The starting design was an antibody Fv modelled against the CobW C-terminal domain of human zinc-regulated GTPase metalloprotein activator 1B, with loops from both chains resting on the target. All structures described here were predicted, and every verdict on binding was computed from their interfaces rather than measured.

Target sequence: IVTITFEVPGNAKEEHLNMFIQNLLWEKNVRNKDNHCMEVIRLKGLVSIKDKSQQVIVQGVHELYDLEETPVSWKDDTERTNRLVLLGRNLDKDILKQLFIATV

Starting design: VH: QVQLVQSGAEVKKPGSSVKVSCKASGGTYRNTITSWVRQAPGQGLEYLGYILHSKGRANYNEKFKGRVTITADKSTSTAYMELSSLRSEDTAVYYCARLTRSKGVGYSLLEVWGQGTMVTVSS VL: DVVMTQSPLSLPVTLGQPASISCRSSQSLTDDYGITFLNWFQQRPGQSPRRLIYKASRRASGVPDRFSGSGSGTDFTLKISRVEAEDVGVYYCMQDLELPFTFGQGTKLEIK

The predicted pose of the binder on its target:
Amino acid sequence: IVTITFEVPGNAKEEHLNMFIQNLLWEKNVRNKDNHCMEVIRLKGLVSIKDKSQQVIVQGVHELYDLEETPVSWKDDTERTNRLVLLGRNLDKDILKQLFIATV
Amino acid sequence: QVQLVQSGAEVKKPGSSVKVSCKASGGTYRNTITSWVRQAPGQGLEYLGYILHSKGRANYNEKFKGRVTITADKSTSTAYMELSSLRSEDTAVYYCARLTRSKGVGYSLLEVWGQGTMVTVSS
Amino acid sequence: DVVMTQSPLSLPVTLGQPASISCRSSQSLTDDYGITFLNWFQQRPGQSPRRLIYKASRRASGVPDRFSGSGSGTDFTLKISRVEAEDVGVYYCMQDLELPFTFGQGTKLEIK
Repeated sequence: IVTITFEVPGNAKEEHLNMFIQNLLWEKNVRNKDNHCMEVIRLKGLVSIKDKSQQVIVQGVHELYDLEETPVSWKDDTERTNRLVLLGRNLDKDILKQLFIATV
Repeated sequence: QVQLVQSGAEVKKPGSSVKVSCKASGGTYRNTITSWVRQAPGQGLEYLGYILHSKGRANYNEKFKGRVTITADKSTSTAYMELSSLRSEDTAVYYCARLTRSKGVGYSLLEVWGQGTMVTVSS
Repeated sequence: DVVMTQSPLSLPVTLGQPASISCRSSQSLTDDYGITFLNWFQQRPGQSPRRLIYKASRRASGVPDRFSGSGSGTDFTLKISRVEAEDVGVYYCMQDLELPFTFGQGTKLEIK
């Protein structure tokens, strides 16, 4: 069991973000370089969704996840940064980061 | 709004099985998770598990592993919970619960509840 | 499993007066982001449970603002600022941090 953390600047498209999470948690089709399925036990995130001014929290345990707007707004004139923390087995940080970048 | 309608009350003998249905109606149905919770008479609530409808994959409370089977029928928007090897202590009201909106996914699973199904296990 | 312990188990209250229900968990329900995985449910006599509070302090849709939740870590409180006749029932806390989700034993609220 490992914990990985990565940051990606930009604004995620909500439809793409949901697909990223669902591929990880529901389809279980995301594999590491050794072709083992990445098993996500917990997912945590602070993300910026395109066309939303509020910070959005991602929370997940096994197949159960949620996206929730918080009352906190992103600050003006600074590049927004998405931060994800994943706990699980067979996780590959570089692959996950690249898949998340594709949502931006 | 989605509404959950469960099958009717059942009286069962020890050692038998019961299968309770939970049909969603109203609103748009997609990519949902249905949870099952029970409540013995005069007692609190106990979580049994859930099913991810799109993949037919269930997760069970280990206390009931081997006795509970949770399934779903996408074509009828119906989830099922089957409990086998019934004992008198399985006498309870069994509830299904889901998210209220068709747009939600995952975590807010206990927002809409069915009316409950009384299962009585007695000789 | 995470053990949830409520107090009191029986709570007689005078109409119009405040009520307070406590819940304690056997492990912290607050994660690194400060999110607390604690829910409150109300079950009126003869009815299915209804969610009142999620994430310790956020009211579910349609829940009157006389209901409020607070707490973090292992200690949580549900408050009703002015009890009304329709508030009679049993109140449950529930954690949704770890599977299986687990409930407190319930607090029965009655009007004196």

Residues are numbered sequentially along each chain, not by an antibody scheme. The first two heavy-chain loops covered target W26, E27, K28, E63 and L64, while CDR-H3 touched target Y65. The light chain lay across the target's strands at K44, G45, I57, Q59 and E68, and its third loop reached target H62 and L64. Each variant was built on the running best and compared with it.

Heavy-chain S102R with light-chain F37Y was predicted to be neutral. In CDR-H3, the serine had lacked a steady partner, whereas the arginine formed a salt bridge with target D66. In CDR-L1, tyrosine kept the phenylalanine's packing against target Q59 and added a hydrogen bond to it. Light-chain L99, however, lost its contact with target H62. The new polar contacts brought no net gain, and neither edit was kept.

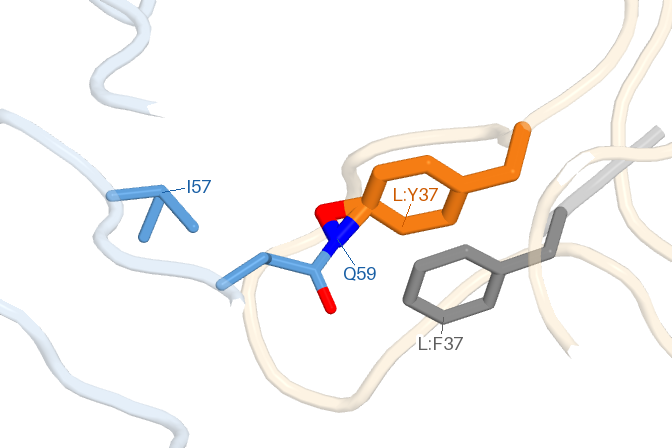
Light-chain F37Y beside target I57 and Q59, with the old side chain gray, the new one orange and target residues blue. In every panel, a dashed line is a polar contact in that particular model; the text counts only contacts that most of the models share.

Heavy-chain V105L and L109Y, both in CDR-H3, left computed binding about the same. Valine had rested on target Y65, while the longer leucine lay against target E14, K52, L67 and E69. The new tyrosine reached target L64 from a position that had made no steady contact. Touching more of the target was not enough here, and the starting design remained the running best.

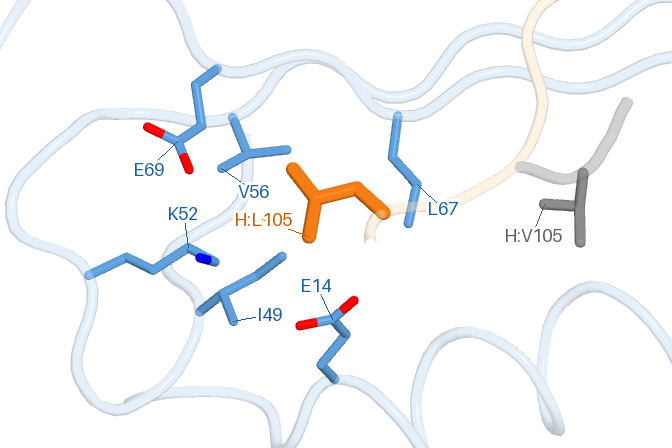
Heavy-chain V105L among target E14, K52, L67 and E69, with the old binder laid onto the new pose.

With heavy-chain Y107G and light-chain Y33F, the variant was about as likely to bind, by the model. The CDR-H3 tyrosine had no steady contact to lose, and glycine only grazed target E69. The pose shifted, and the CDR-L1 ring moved from target K44 and G45 to target R42, K44, V85 and L87. Its hydroxyl therefore seemed dispensable. Both edits were dropped.

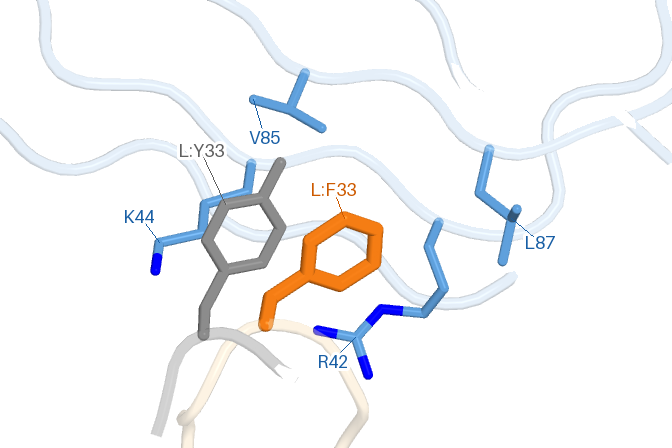
Light-chain Y33F near target R42, K44, V85 and L87, with the old binder superimposed on the new pose.

Two CDR-H2 edits, heavy-chain S54L and R57L, were together predicted to be neutral. Position 54 only brushed target W26 with either side chain. The arginine had formed a salt bridge with target E63 and a hydrogen bond to the backbone of target W26, but had also pressed against the positively charged target K28. Leucine simply packed against target W26 and E63. Relief of charge repulsion may have offset the lost bonds, as may new backbone hydrogen bonds from CDR-H3. The running best was unchanged.

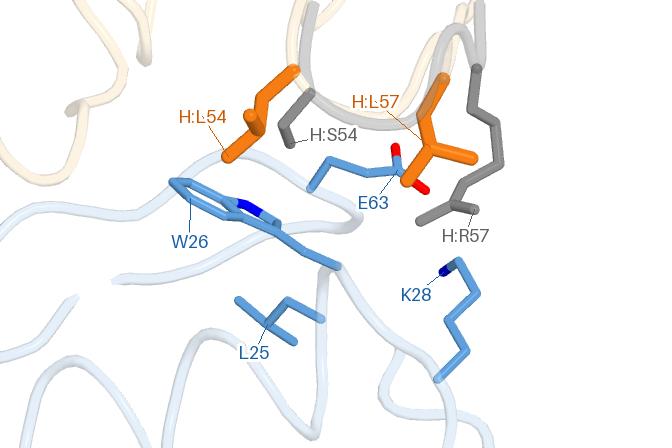
Heavy-chain R57L and S54L beside target L25, W26, K28 and E63.

Computed binding fell sharply with light-chain F37Y and L99D, and the variant was discarded. The original residues had contacted target Q59 and H62, respectively, but the variant could not be placed reliably, so its contacts were unknown. Because F37Y had been tolerated earlier, the CDR-L3 aspartate was the likelier cause. A short, charged side chain is costly to shield from water where a leucine once packed.

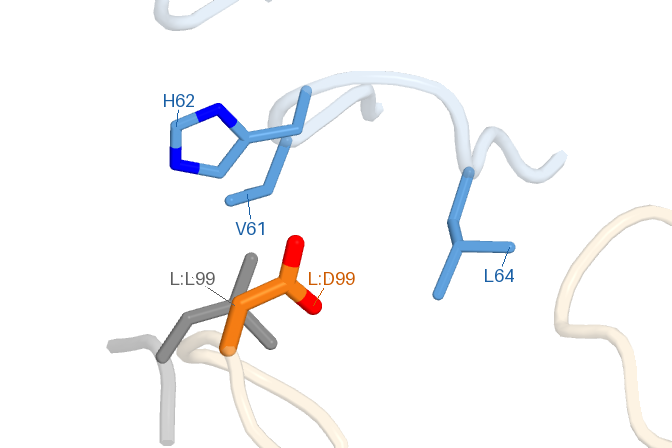
Light-chain L99D with target V61, H62 and L64.

The variant carrying heavy-chain Y50N and light-chain D32Q was expected to be a far weaker binder and was also rejected. No trustworthy pose emerged. The CDR-H2 tyrosine had hydrogen-bonded to target E63 and packed against both it and target L64, whereas the CDR-L1 aspartate had scarcely met target K44. Asparagine lacks the ring's reach and surface, which made Y50N the more plausible cause, although the edits were not separated.

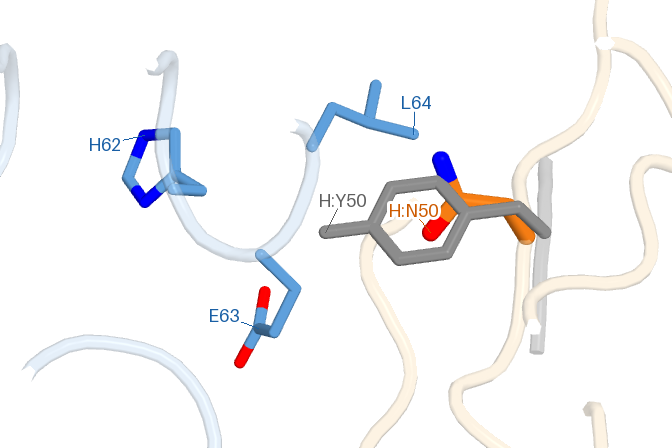
Heavy-chain Y50N with target H62, E63 and L64.

Heavy-chain V105L with light-chain L99T was predicted to be deleterious. The new leucine exchanged target Y65 for much the same site it had occupied without harm before. Threonine, however, only skimmed target V61 and H62, where light-chain L99 had packed against the histidine. Together with the aspartate result, this suggested that light-chain position 99 needed a larger nonpolar side chain. Neither edit was retained.

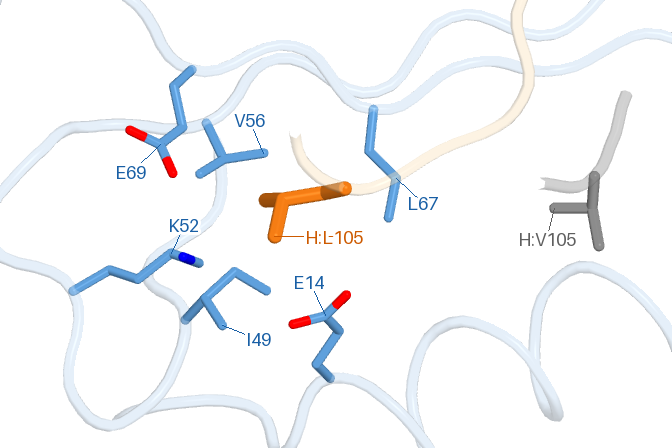
Heavy-chain V105L near target E14, K52, V56, L67 and E69, with the old binder laid onto the new pose.

Heavy-chain N31W and K55Y made little difference to computed binding. In CDR-H1, tryptophan lay against target W26 just as asparagine had. In CDR-H2, tyrosine replaced the lysine's salt bridge to target E27 with a hydrogen bond and also touched target W26. Trading a charge pair for aromatic packing appeared to be a roughly even exchange, and the starting design stayed in place.

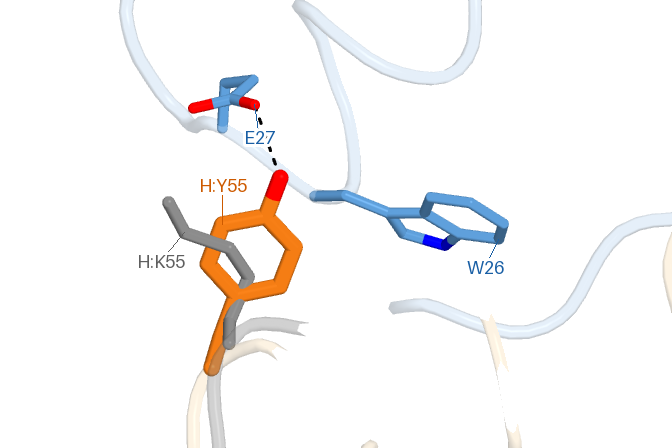
Heavy-chain K55Y beside target W26 and E27.

Heavy-chain I33Y with light-chain R58H was less likely to bind, by the model, and was set aside. The CDR-H1 isoleucine had packed against target L64, and the CDR-L2 arginine had formed a salt bridge with target E68. The new pose was too uncertain to interpret. A bulky tyrosine could have crowded the first site, a shorter and mostly uncharged histidine could have lost the charge pair, or both.

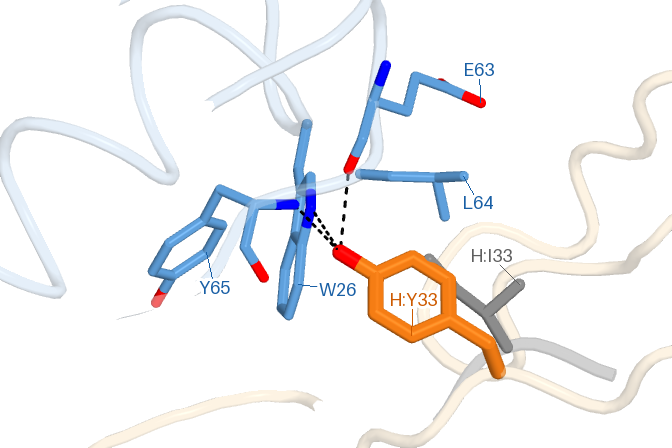
Heavy-chain I33Y with target W26, E63, L64 and Y65.

The prediction for heavy-chain R57Q and light-chain Y33W was neutral. Glutamine held target E63 through a hydrogen bond instead of a salt bridge and no longer met target W26 or K28. Tryptophan kept the tyrosine's contacts with target K44 and G45 and extended to target L46 and I57. Both positions seemed accommodating, but the edits were not carried forward.

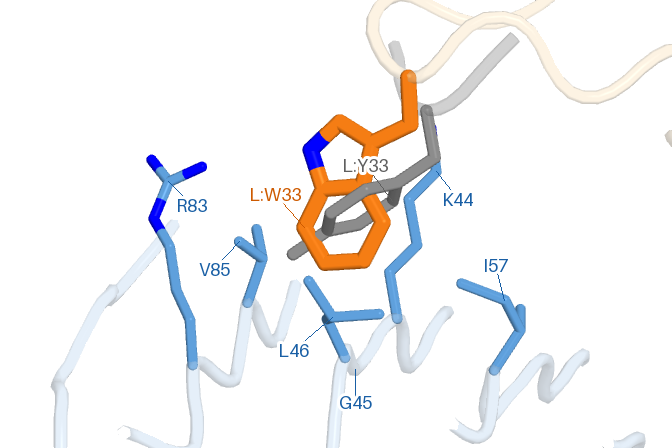
Light-chain Y33W near target K44, G45, L46 and I57.

Computed binding held level with heavy-chain R57H and G106M. Histidine retained only the arginine's packing against target K28. In CDR-H3, methionine gave a previously unengaged position contacts with target L64 and Y65, including a backbone hydrogen bond to the latter, and the pose shifted. Gains in one loop may have balanced losses in the other. The starting design remained the running best.

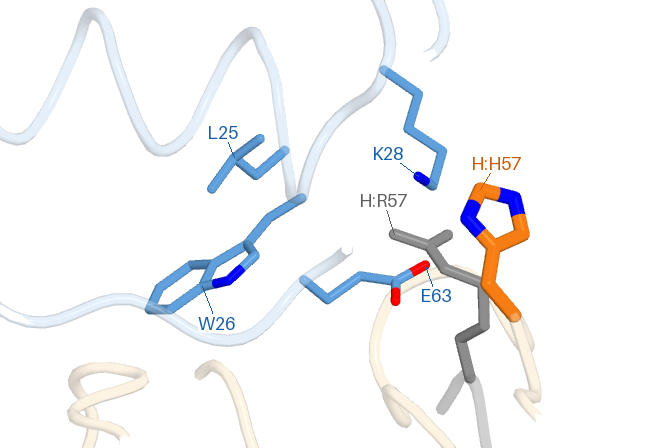
Heavy-chain R57H beside target L25, W26, K28 and E63.

Heavy-chain G104P and L109Y were predicted to be slightly beneficial, and this variant became the running best. Neither position had a steady target contact before or after, although heavy-chain V105 gained packing against target K52. Direct contacts thus explained little. Proline restricts a backbone that glycine leaves flexible, so it may have helped to shape CDR-H3, but its effect was not isolated from that of the tyrosine.

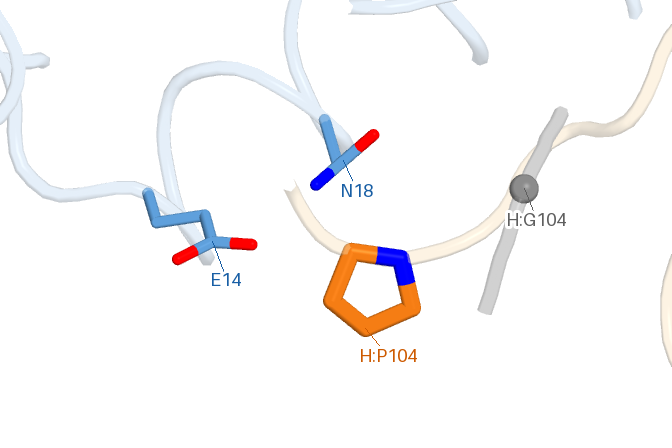
Heavy-chain G104P with target E14 and N18, the old binder superimposed on the new pose.

On this background, heavy-chain S102R and V105P gave a variant expected to bind about as well. Neither serine nor arginine found a steady partner, and proline gave up the contacts that valine now made with target E14, K52, V56, L67 and E69. The pose shifted, bringing heavy-chain Y107 against target W26 and Y65, which perhaps compensated. These edits were not kept.

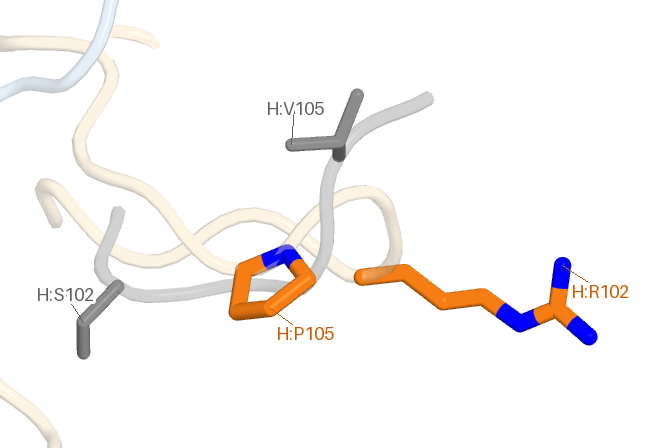
Heavy-chain V105P and S102R, with the old binder laid onto the new pose and no target residue near enough to draw.

Heavy-chain P104S with light-chain Y33F was predicted to be neutral. Serine touched target D66, which proline had not, and phenylalanine kept the tyrosine's contact with target K44 while adding target G45. Elsewhere, light-chain K55 lost its salt bridge to target E68. The result argued against a strict need for proline at heavy-chain position 104, though the running best retained it.

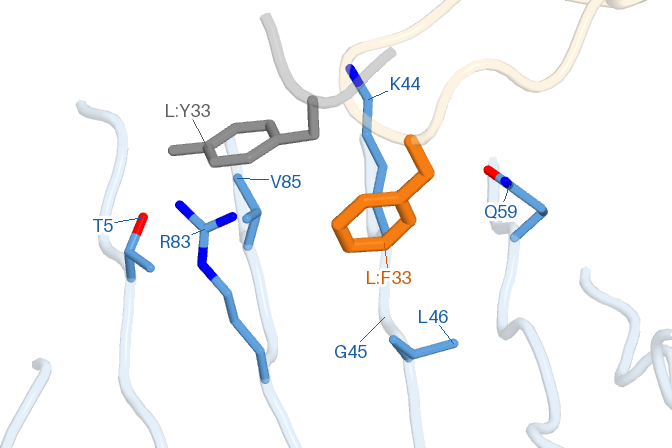
Light-chain Y33F near target K44, G45, L46 and Q59.

Heavy-chain T100I and light-chain Y33L left computed binding essentially unchanged. In CDR-H3, isoleucine made only the same glancing contact with target D66 as threonine. Leucine packed against target K44 as tyrosine had, suggesting that light-chain position 33 did not require an aromatic ring in this setting. Neither edit was adopted.

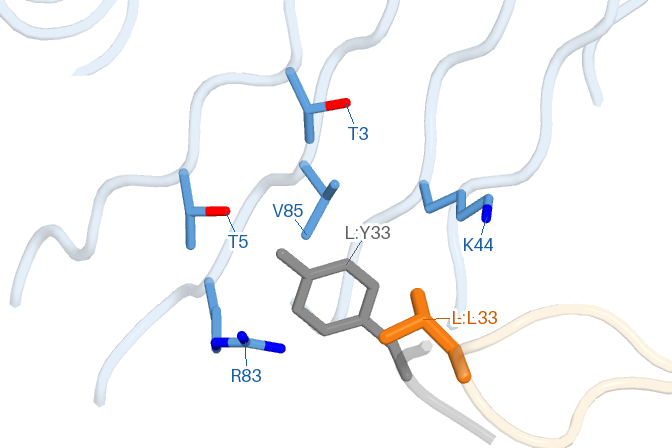
Light-chain Y33L near target K44, R83 and V85.

Computed binding rose greatly with heavy-chain V105L and light-chain F37Y, and both edits entered the running best. Leucine kept the valine's contacts with target E14, V56 and L67, left the charged target K52 and E69, and reached target I49, a more hydrophobic setting that plausibly suited it. Tyrosine packed against target Q59 as phenylalanine had. Heavy-chain K103 also gained salt bridges to target D66 and E68, and heavy-chain Y107 a hydrogen bond to target Q22. Each edit had appeared earlier in variants that brought no benefit, so the gain probably depended on their pairing or on the CDR-H3 edits already present.

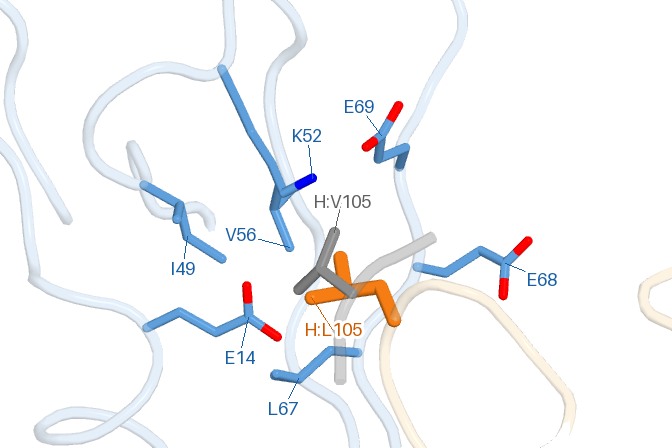
Heavy-chain V105L among target E14, I49, V56 and L67.

Heavy-chain Y107G with light-chain Y33L was expected to be a weaker binder and was rejected. Heavy-chain Y107 now hydrogen-bonded to target Q22 and packed against target W26 and Y65, whereas glycine merely brushed target D66. Leucine met target K44, G45, R83 and V85 in place of the light-chain tyrosine's target G45, L46 and I57. Removing heavy-chain Y107 had been tolerated while it had no steady partner, so its new role offered a likely explanation, although the light-chain edit may have contributed.

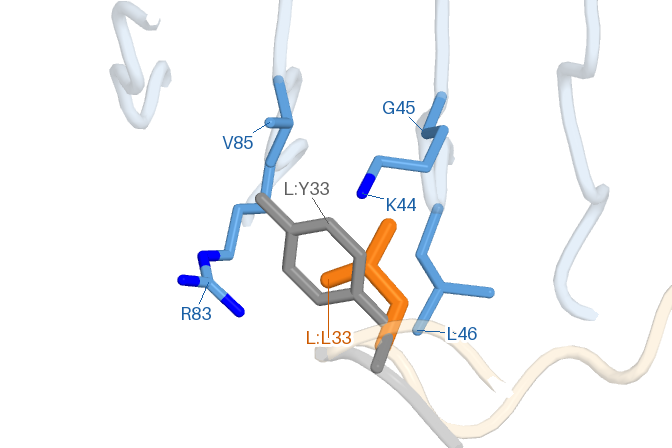
Light-chain Y33L near target K44, G45, R83 and V85, with the old binder superimposed on the new pose.

Heavy-chain R30K and S102R were predicted to be beneficial and were carried forward. Position 30 in CDR-H1 had no steady target contact with either residue. Unlike serine, the new arginine formed a salt bridge with target D66, while heavy-chain K103 lost its bridges to target D66 and E68. Arginine may have been the better partner for this acidic strand. Yet the same bridge had brought no gain on the starting design, and S102R had also been neutral alongside V105P, so any benefit seemed to depend on the surrounding loop. A contribution from R30K could not be excluded.

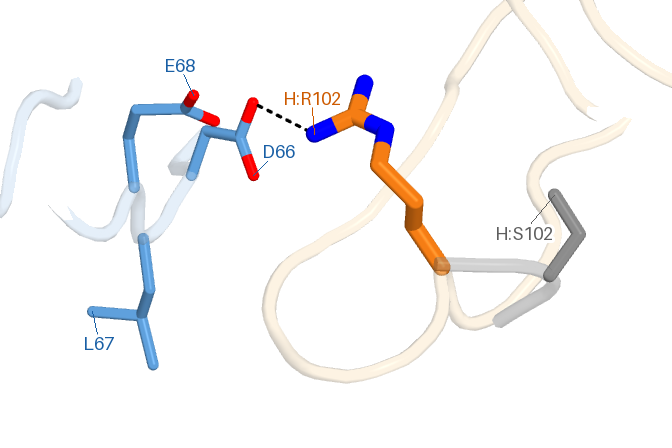
Heavy-chain S102R beside target D66, L67 and E68.

This variant was the overall best, with a confidently modelled interface, and was expected to be a far stronger binder than the starting design. It carried heavy-chain R30K, S102R, G104P, V105L and L109Y, together with light-chain F37Y.

Final design: VH: QVQLVQSGAEVKKPGSSVKVSCKASGGTYKNTITSWVRQAPGQGLEYLGYILHSKGRANYNEKFKGRVTITADKSTSTAYMELSSLRSEDTAVYYCARLTRRKPLGYSYLEVWGQGTMVTVSS VL: DVVMTQSPLSLPVTLGQPASISCRSSQSLTDDYGITYLNWFQQRPGQSPRRLIYKASRRASGVPDRFSGSGSGTDFTLKISRVEAEDVGVYYCMQDLELPFTFGQGTKLEIK

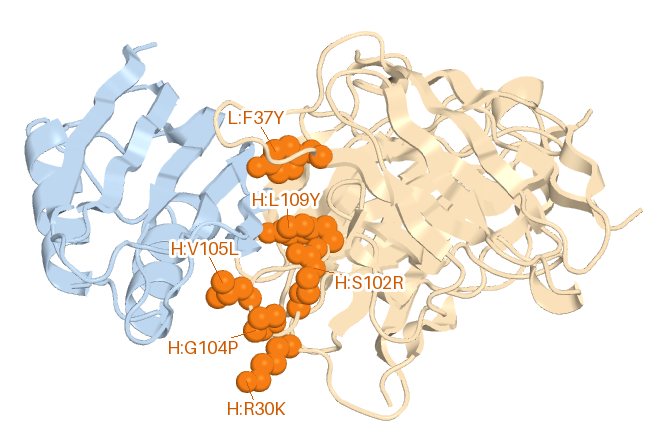
The whole final complex, with the target pale blue, the binder pale orange and side chains that differ from the start as orange spheres.

Against this target, the predictions favored a CDR-H3 that combined nonpolar, aromatic and basic side chains. Heavy-chain L105 lay against target I49, V56 and L67. Heavy-chain Y107 and Y109 packed against target Y65 and supplied hydrogen bonds, while heavy-chain R101 and R102 paired with target E14 and D66. Positive charge also met the other acidic sites, with heavy-chain K55 at target E27, light-chain K55 at target D66 and light-chain R58 at target E68. The target's stretch from V61 to L64 was held by nonpolar and aromatic residues, namely heavy-chain I33 and Y50 and light-chain L99 and F101, and light-chain Y37 covered target Q59.

Heavy-chain position 57 accepted varied side chains, as did light-chain position 33 in the earlier backgrounds. Although the evidence came from paired edits, the predictions disfavored small polar or acidic residues at light-chain position 99, loss of the ring at heavy-chain position 50, heavy-chain I33Y combined with light-chain R58H, and removal of heavy-chain Y107 once it had engaged the target. They favored preserving the contacts around target H62 to L64 while fitting CDR-H3 to the neighboring hydrophobic and acidic surface.